The target was a DUF1330 domain-containing protein from Acinetobacter, and the sequence used may be a single domain of it. The site in question combined a helical surface with neighbouring strands and a glycine-containing loop. The binder was a 125-residue nanobody, numbered here sequentially along its chain and not by an antibody scheme. All structures and changes in binding described here were computed, and none was measured.

Target sequence: MSAYWVAHVNIKNKEKFTEYMNLAFKIVDKYHGKILVCGGTSESLEGHQFQQHVIIEFENLHAARTCYFSQDYQQAKTVRENAAEVMVNLLESL

Starting nanobody: QVQLVESGGGSVQAGGSLRLSCAASGSTQYVQVYGWFRQAPGKEREGVAALITARGTTYYADSVKGRFTVSLDNAKNTVYLQMNSLKPEDTALYYCAAALFLSSDLFNEDEYDYWGQGTQVTVSA

This is the structural model for those sequences.
Amino acid sequence: MSAYWVAHVNIKNKEKFTEYMNLAFKIVDKYHGKILVCGGTSESLEGHQFQQHVIIEFENLHAARTCYFSQDYQQAKTVRENAAEVMVNLLESL
Amino acid sequence: QVQLVESGGGSVQAGGSLRLSCAASGSTQYVQVYGWFRQAPGKEREGVAALITARGTTYYADSVKGRFTVSLDNAKNTVYLQMNSLKPEDTALYYCAAALFLSSDLFNEDEYDYWGQGTQVTVSA
Repeated sequence: MSAYWVAHVNIKNKEKFTEYMNLAFKIVDKYHGKILVCGGTSESLEGHQFQQHVIIEFENLHAARTCYFSQDYQQAKTVRENAAEVMVNLLESL
Repeated sequence: QVQLVESGGGSVQAGGSLRLSCAASGSTQYVQVYGWFRQAPGKEREGVAALITARGTTYYADSVKGRFTVSLDNAKNTVYLQMNSLKPEDTALYYCAAALFLSSDLFNEDEYDYWGQGTQVTVSA
């Protein structure tokens, strides 16, 4: 079963968030994540509004968790602290 | 990390044409929009054209509609600005820009993450 890292973002500090994204792209690639959606056209229909959305596919939930809790990702995460409102969920496929 | 290098600028008489190129390298697969901006002497930098990569949708400033065409060659990772019917007021330093996130205002320069060094276009009467 595949797993999905789903993120929603409202950017507050563009420069710091871009720095985070440059690090994050390398880390996701290292852990074999496949970016399916990253900041393209979106439409907010209801609920809390986020302006940017990211979906990353991993081989399984363990792989997604390994990426998220890795030392290099957790260090990159500190770069985006106070730079964006972020919601991240890990979801397993059917 | 996207690098952008513009070329194709030069001098042309009014009514002439030029084609600008912007070679993109690095993590270009994540670019959501390419924009062309220009800055005339003594003026603020302004948006000219933008292209959304997913469907190739294009947008133009009113001052250039019908004269300028932006396009993307995915095989070469190169963005083009075809400029026809050039006017002296088109004289400016032209910049290519790229953004990782789509915004509601494609001509707001603050929404772009990466910039080229610019290429000069001079249109003589």

On the target, the helical part of the site ran from K14 to D29, the strands supplied I35, C38, Q51, Q52 and V54, and the loop spanned G39 to S42. Every swap was made in the nanobody, and each design was compared with the reference, meaning the best design so far. The first reference was the starting nanobody, which could not be placed on the target with confidence.

The first design combined Q32R in CDR1 with L100T and Y114A in CDR3, and there was reason to expect weaker binding. Neither it nor the reference had a reliable pose, so contacts could not explain the decline or assign it to one swap.

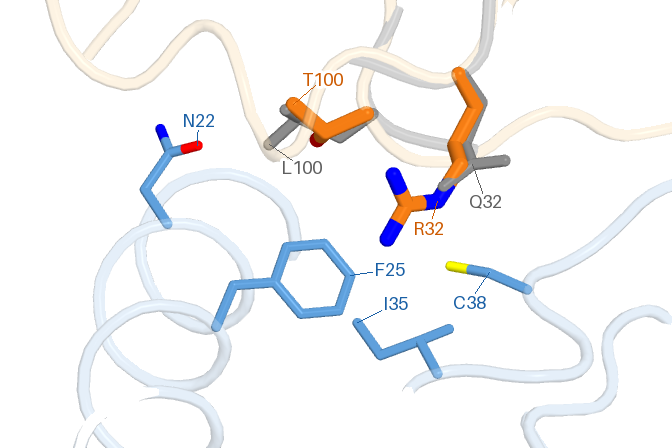
Q32R and L100T near target N22, F25, I35 and C38, with the old binder laid onto the new pose, old side chains in gray, new ones in orange and target residues in blue. Here and below, any dashes link polar atoms that lie close in one sampled model; the text counts only contacts that most of the models share.

Applied to the starting nanobody, Y30R was predicted to be detrimental to binding. It exchanged an aromatic ring in CDR1 for a flexible, positively charged chain, but the pose remained too uncertain to say why that mattered.

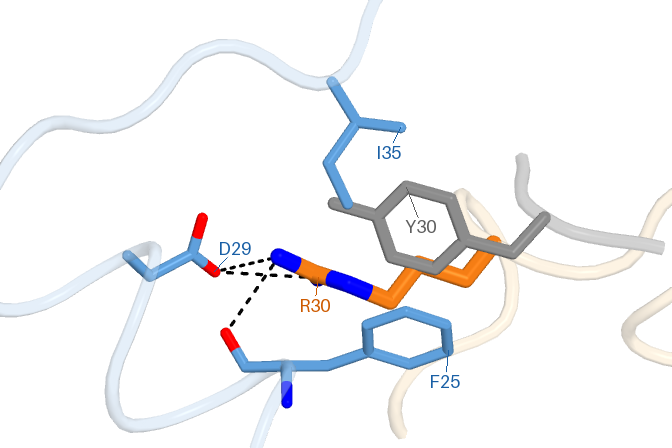
Y30R with target F25, D29 and I35.

Predicted affinity after Q32H stood about level with that of the reference. Replacing an amide with an imidazole ring left the placement unresolved, and the swap was not kept.

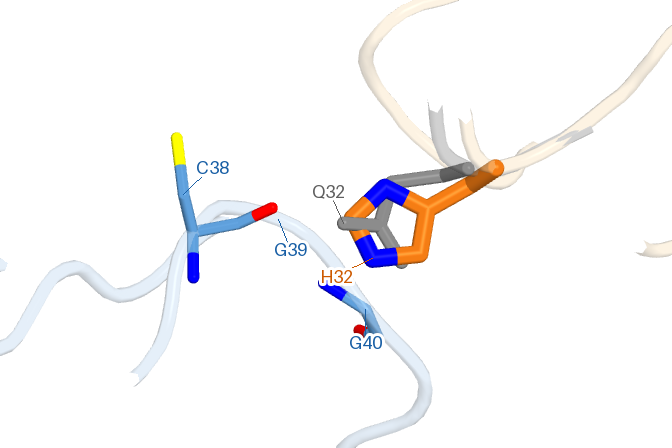
Q32H with target C38, G39 and G40.

Our model suggested that Y30R together with Y114V hindered recognition of the target. This design gave up a tyrosine in both CDR1 and CDR3, again without a trustworthy pose to interpret. The starting nanobody remained the reference.

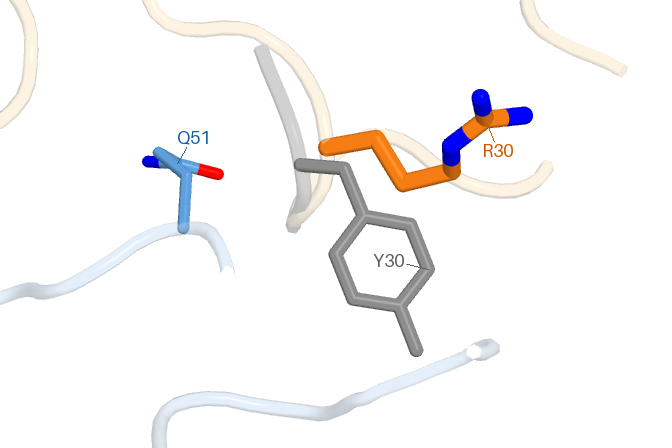
Y30R with target Q51, the old binder laid onto the new pose.

With F101M in CDR3, there was reason to expect much stronger binding. A confident pose emerged, in which the methionine packed against target M21, C38, G39 and Q52, where the helix, strands and loop came together. Methionine is hydrophobic but can bend, so it plausibly fitted a space that the rigid phenyl ring could not. This design became the reference.

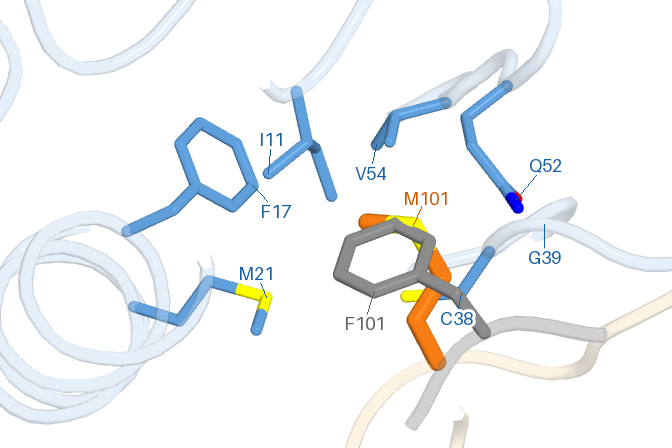
F101M among target I11, F17, M21, C38, G39, Q52 and V54.

The pair M101Q and S103N was predicted to be severely detrimental. Before the swaps, binder M101 had been well packed and S103 had only grazed target G40; afterwards, the pose was no longer dependable. A polar amide in place of methionine was the likelier cause, though the two swaps were not separated.

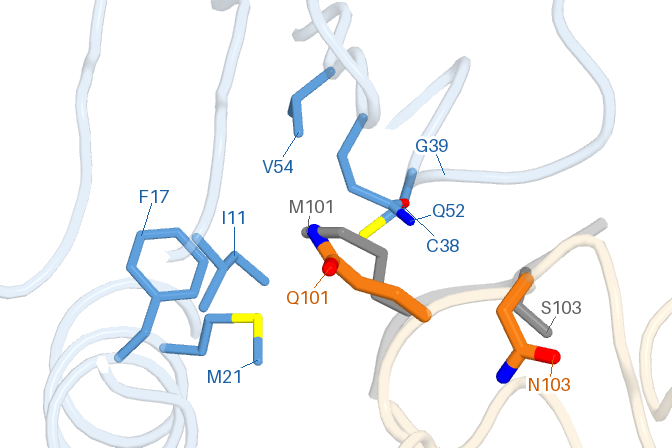
M101Q and S103N, with target residues including F17, M21, C38 and Q52.

After S27D and D113N, modelled affinity stood above that of the reference. In CDR1, the serine had scarcely reached target K26, whereas the aspartate formed a salt bridge with it. In CDR3, the asparagine gave up the old salt bridge to target K14 but kept the hydrogen bond and packing with target T18. Target K14 now bonded to the backbone of binder D110 and Y112, while binder Q32 stopped packing on target C38. Neither swap could take sole credit, and both were carried forward.

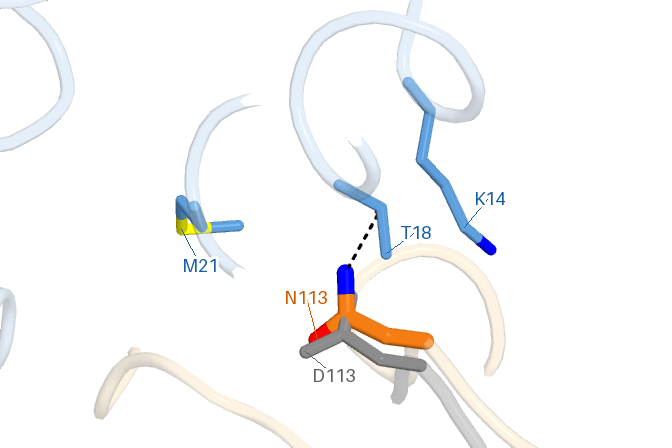
D113N with target K14, T18 and M21.

Our model suggested that L102F with N113Y greatly hindered recognition. Binder L102 had made backbone-to-backbone hydrogen bonds with target C38 and G40 and packed on G39 and G40; the phenylalanine held on to G40 alone. The tyrosine at 113 packed on target E15 and T18 but lost the hydrogen bond to T18. New packing, of binder Q32 on target C38 and binder L100 on target N22, apparently did not make up for the lost bonds.

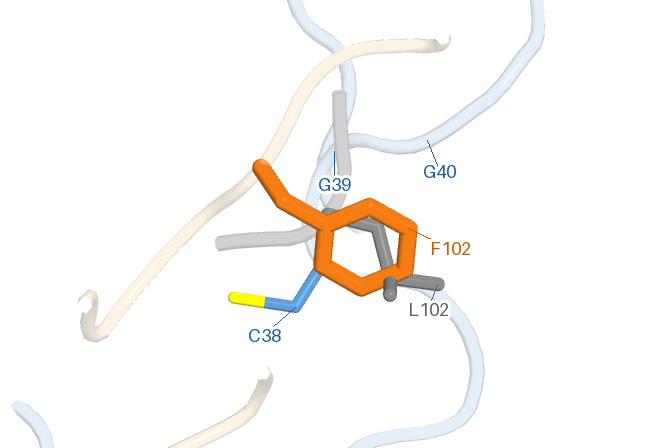
L102F with target C38, G39 and G40.

There was reason to expect that Y30S made binding much weaker. The tyrosine had packed on target F25, K26 and D29 and hydrogen-bonded to D29. Serine touched only F25, and binder L100 lost its own packing on that residue, although binder D27 gained some on target K26. Serine also has a hydroxyl, but it probably lacked the reach and the broad surface of the ring.

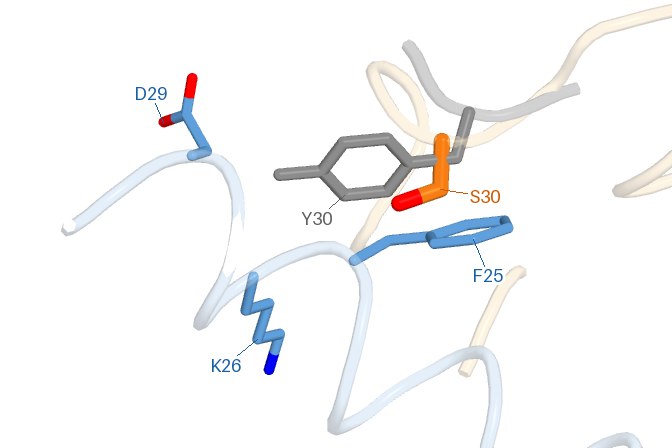
Y30S with target F25, K26 and D29.

Applied to this reference, D110K was predicted to be roughly neutral. Both residues hydrogen-bonded to target K14 through their backbone, which would explain why even reversing the side-chain charge mattered little. The aspartate was retained.

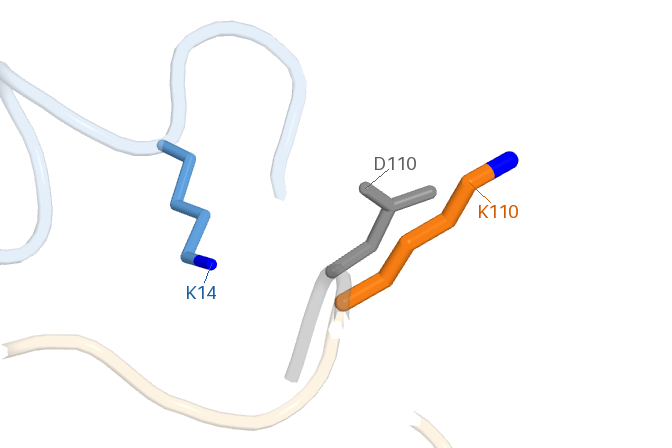
D110K with target K14.

Computed affinity after M101I and D110E fell below that of the reference. The glutamate preserved the backbone bond to target K14. The isoleucine packed on target C38, G39 and Q52 but missed M21, and binder Q32 regained contact with target C38. Since position 110 had tolerated a more drastic change, the shorter, branched isoleucine was the likelier culprit.

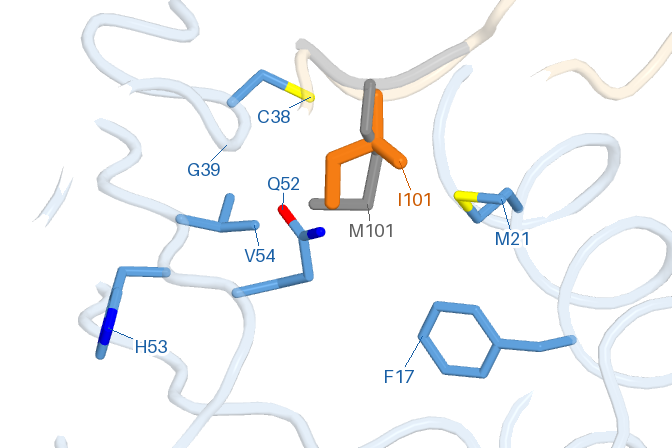
M101I among target residues including M21, C38, G39 and Q52.

Our model suggested that Q32R, this time alone, enhanced recognition. The glutamine had made no lasting contact, while the longer arginine brushed target F25, I35 and C38. Such light contacts explained the gain only in part. The swap joined the reference, showing that an outcome in one combination and background need not hold in another.

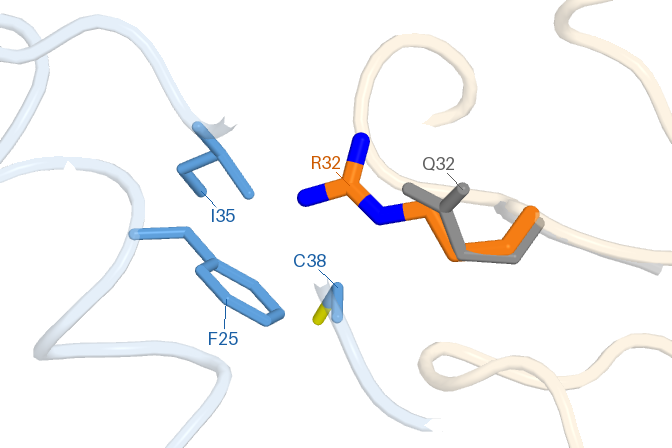
Q32R with target F25, I35 and C38.

For S103T, S104K and L106Q, all in CDR3, there was reason to expect stronger binding. The serine at 104 had packed on target T41; the lysine instead packed on target G40 and hydrogen-bonded to the backbone of G40 and Q51. Its long chain and terminal amine are well suited to reaching backbone carbonyls. Position 103 still only skimmed target G40 and T41, position 106 stayed clear of the target, and binder R32 settled against target C38. The lysine offered the clearest explanation, although it was not tested alone. All three swaps were kept.

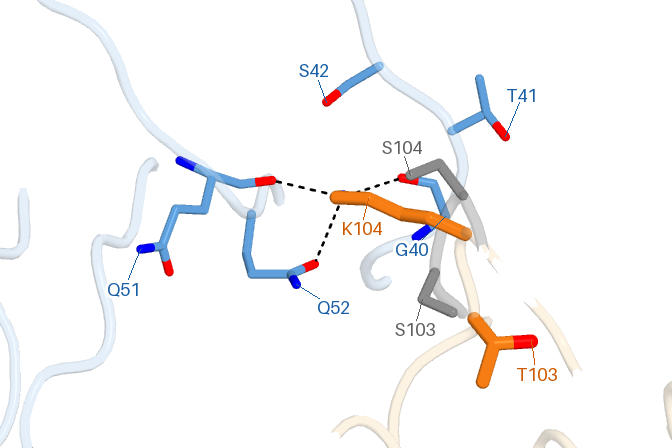
S104K and S103T with target G40, T41, S42, Q51 and Q52.

Introducing Y30P was predicted to be detrimental. Like serine earlier, proline kept the packing on target F25 but lost the contacts with K26 and D29, including the hydrogen bond. Binder D27 again picked up packing on target K26, which seemed a poor substitute for the tyrosine.

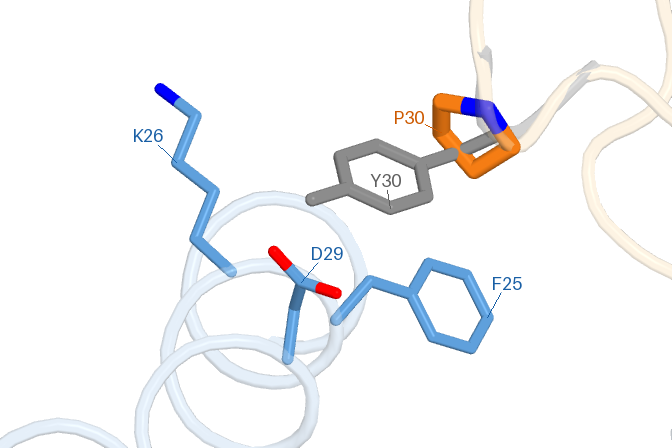
Y30P with target F25, K26 and D29.

Predicted affinity after K104R, E111F and N113S stood far below that of the reference. Arginine kept the positive charge but lost the lysine's hydrogen bonds, merely brushing target G40 and Q51. Position 111 traded a faint contact with target K14 for one with Q52. The serine at 113 still bonded to target T18 but no longer packed on it, and binder R32 lost its packing on target C38. Any of the swaps could have contributed.

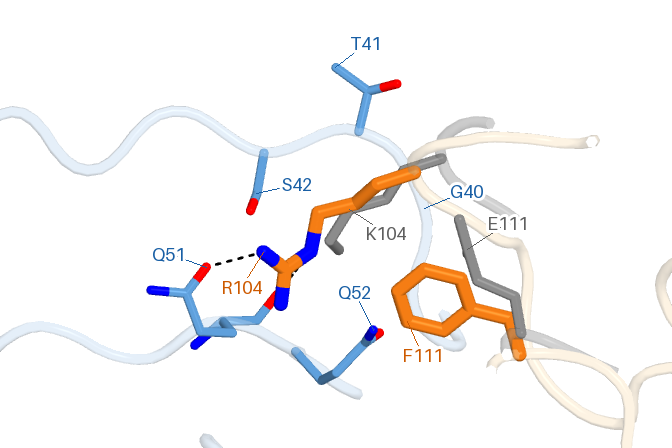
K104R and E111F with target G40, T41, S42, Q51 and Q52.

Our model suggested that R32M with L102Y hindered recognition. The methionine packed on target C38 as the arginine had. The tyrosine kept the backbone bonds to target C38 and G40 but lost the packing on G40, and binder K104 lost its bond to that residue too. The visible damage thus lay at the target loop, hinting that the larger ring fitted poorly there.

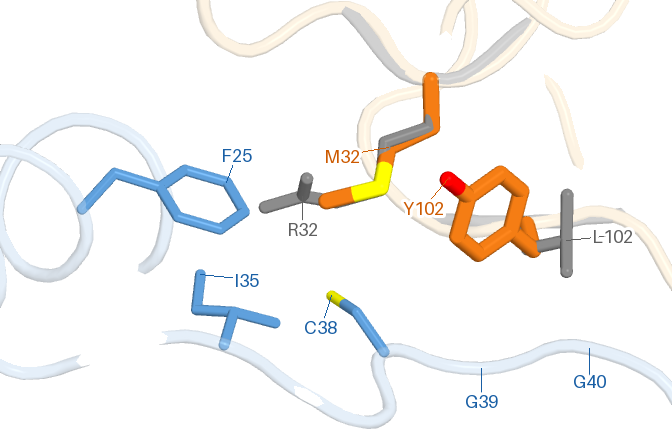
L102Y and R32M with target F25, I35, C38, G39 and G40.

There was reason to expect that E111Y weakened binding. The glutamate had been only marginally in contact with target K14, and the tyrosine was equally marginal at target Q52. The losses came elsewhere: binder L102 stopped packing on target G40, and binder K104 lost its bond to the G40 backbone. A peripheral residue could apparently influence how the rest of CDR3 sat.

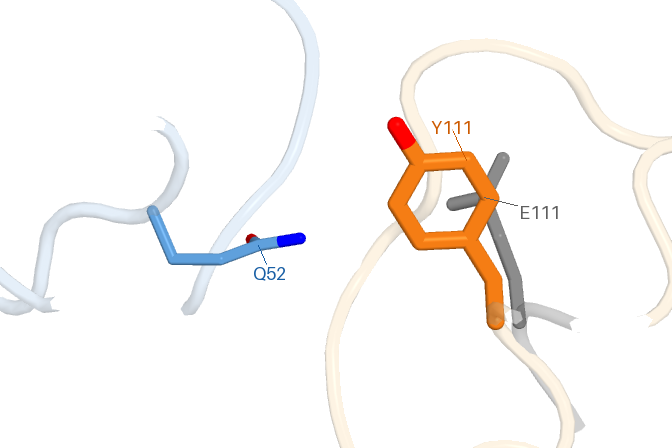
E111Y with target Q52.

The swap L102P was predicted to be highly detrimental. Proline kept the backbone bond with target G40 but lost the one with C38, as well as the packing on G40. Binder M101 also lost its contact with target G39, and binder K104 its bond to target G40. Proline has no backbone NH to donate and restricts the chain's shape, which probably disrupted the pairing of the two backbones.

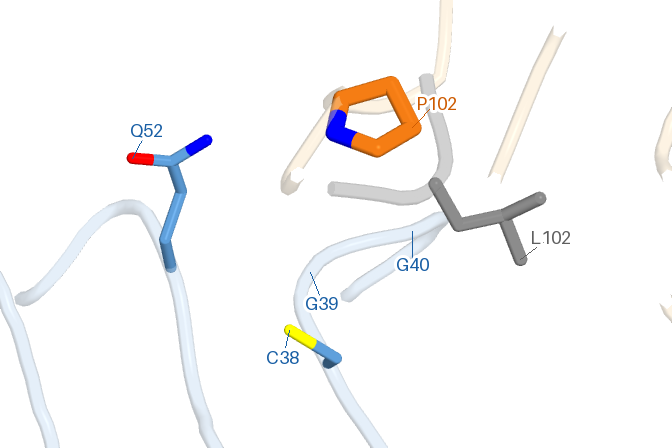
L102P with target C38, G39, G40 and Q52.

The best design overall was the reference established by S103T, S104K and L106Q, which also carried F101M, S27D, D113N and Q32R. It had a confident interface and was predicted to bind far better than the starting nanobody.

Final nanobody: QVQLVESGGGSVQAGGSLRLSCAASGDTQYVRVYGWFRQAPGKEREGVAALITARGTTYYADSVKGRFTVSLDNAKNTVYLQMNSLKPEDTALYYCAAALMLTKDQFNEDEYNYWGQGTQVTVSA

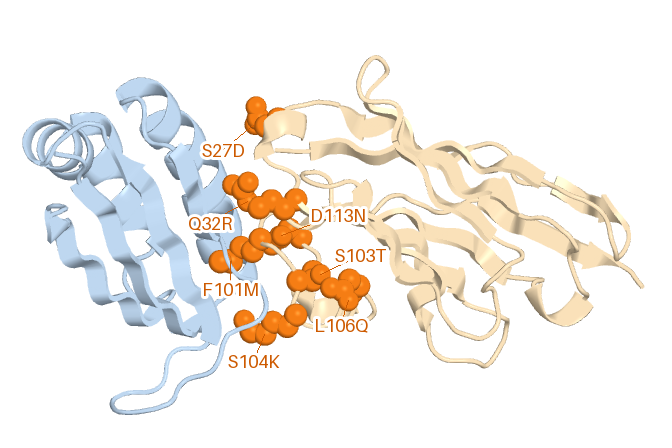
The whole final complex, with the target in pale blue, the binder in pale orange and side chains that differ from the start as orange spheres.

For this target, the predictions favored an interface centred on CDR3. Binder position 101 did best with a flexible, hydrophobic methionine reaching target M21, C38, G39 and Q52. Beside it, leucine at 102 allowed backbone pairing with target C38 and G40, and lysine at 104 reached the backbone of target G40 and Q51.

Along the target's helical surface, the predictions favored tyrosine at binder position 30 for target F25, K26 and D29. The preferred designs also had aspartate at 27 opposite target K26, asparagine at 113 against target T18, and arginine at 32 resting on target C38. Binder L100 added packing on target M21 and F25, and binder Y114 packed on target T18 and bonded to N22, though neither was varied alone. Position 110 bound through its backbone and tolerated either charge.

The predictions argued against small residues at binder position 30, phenylalanine at 101, proline at 102 and tyrosine at 111. On the weaker evidence of combined swaps, they also disfavored polar or branched side chains at 101, aromatic rings at 102 and arginine at 104.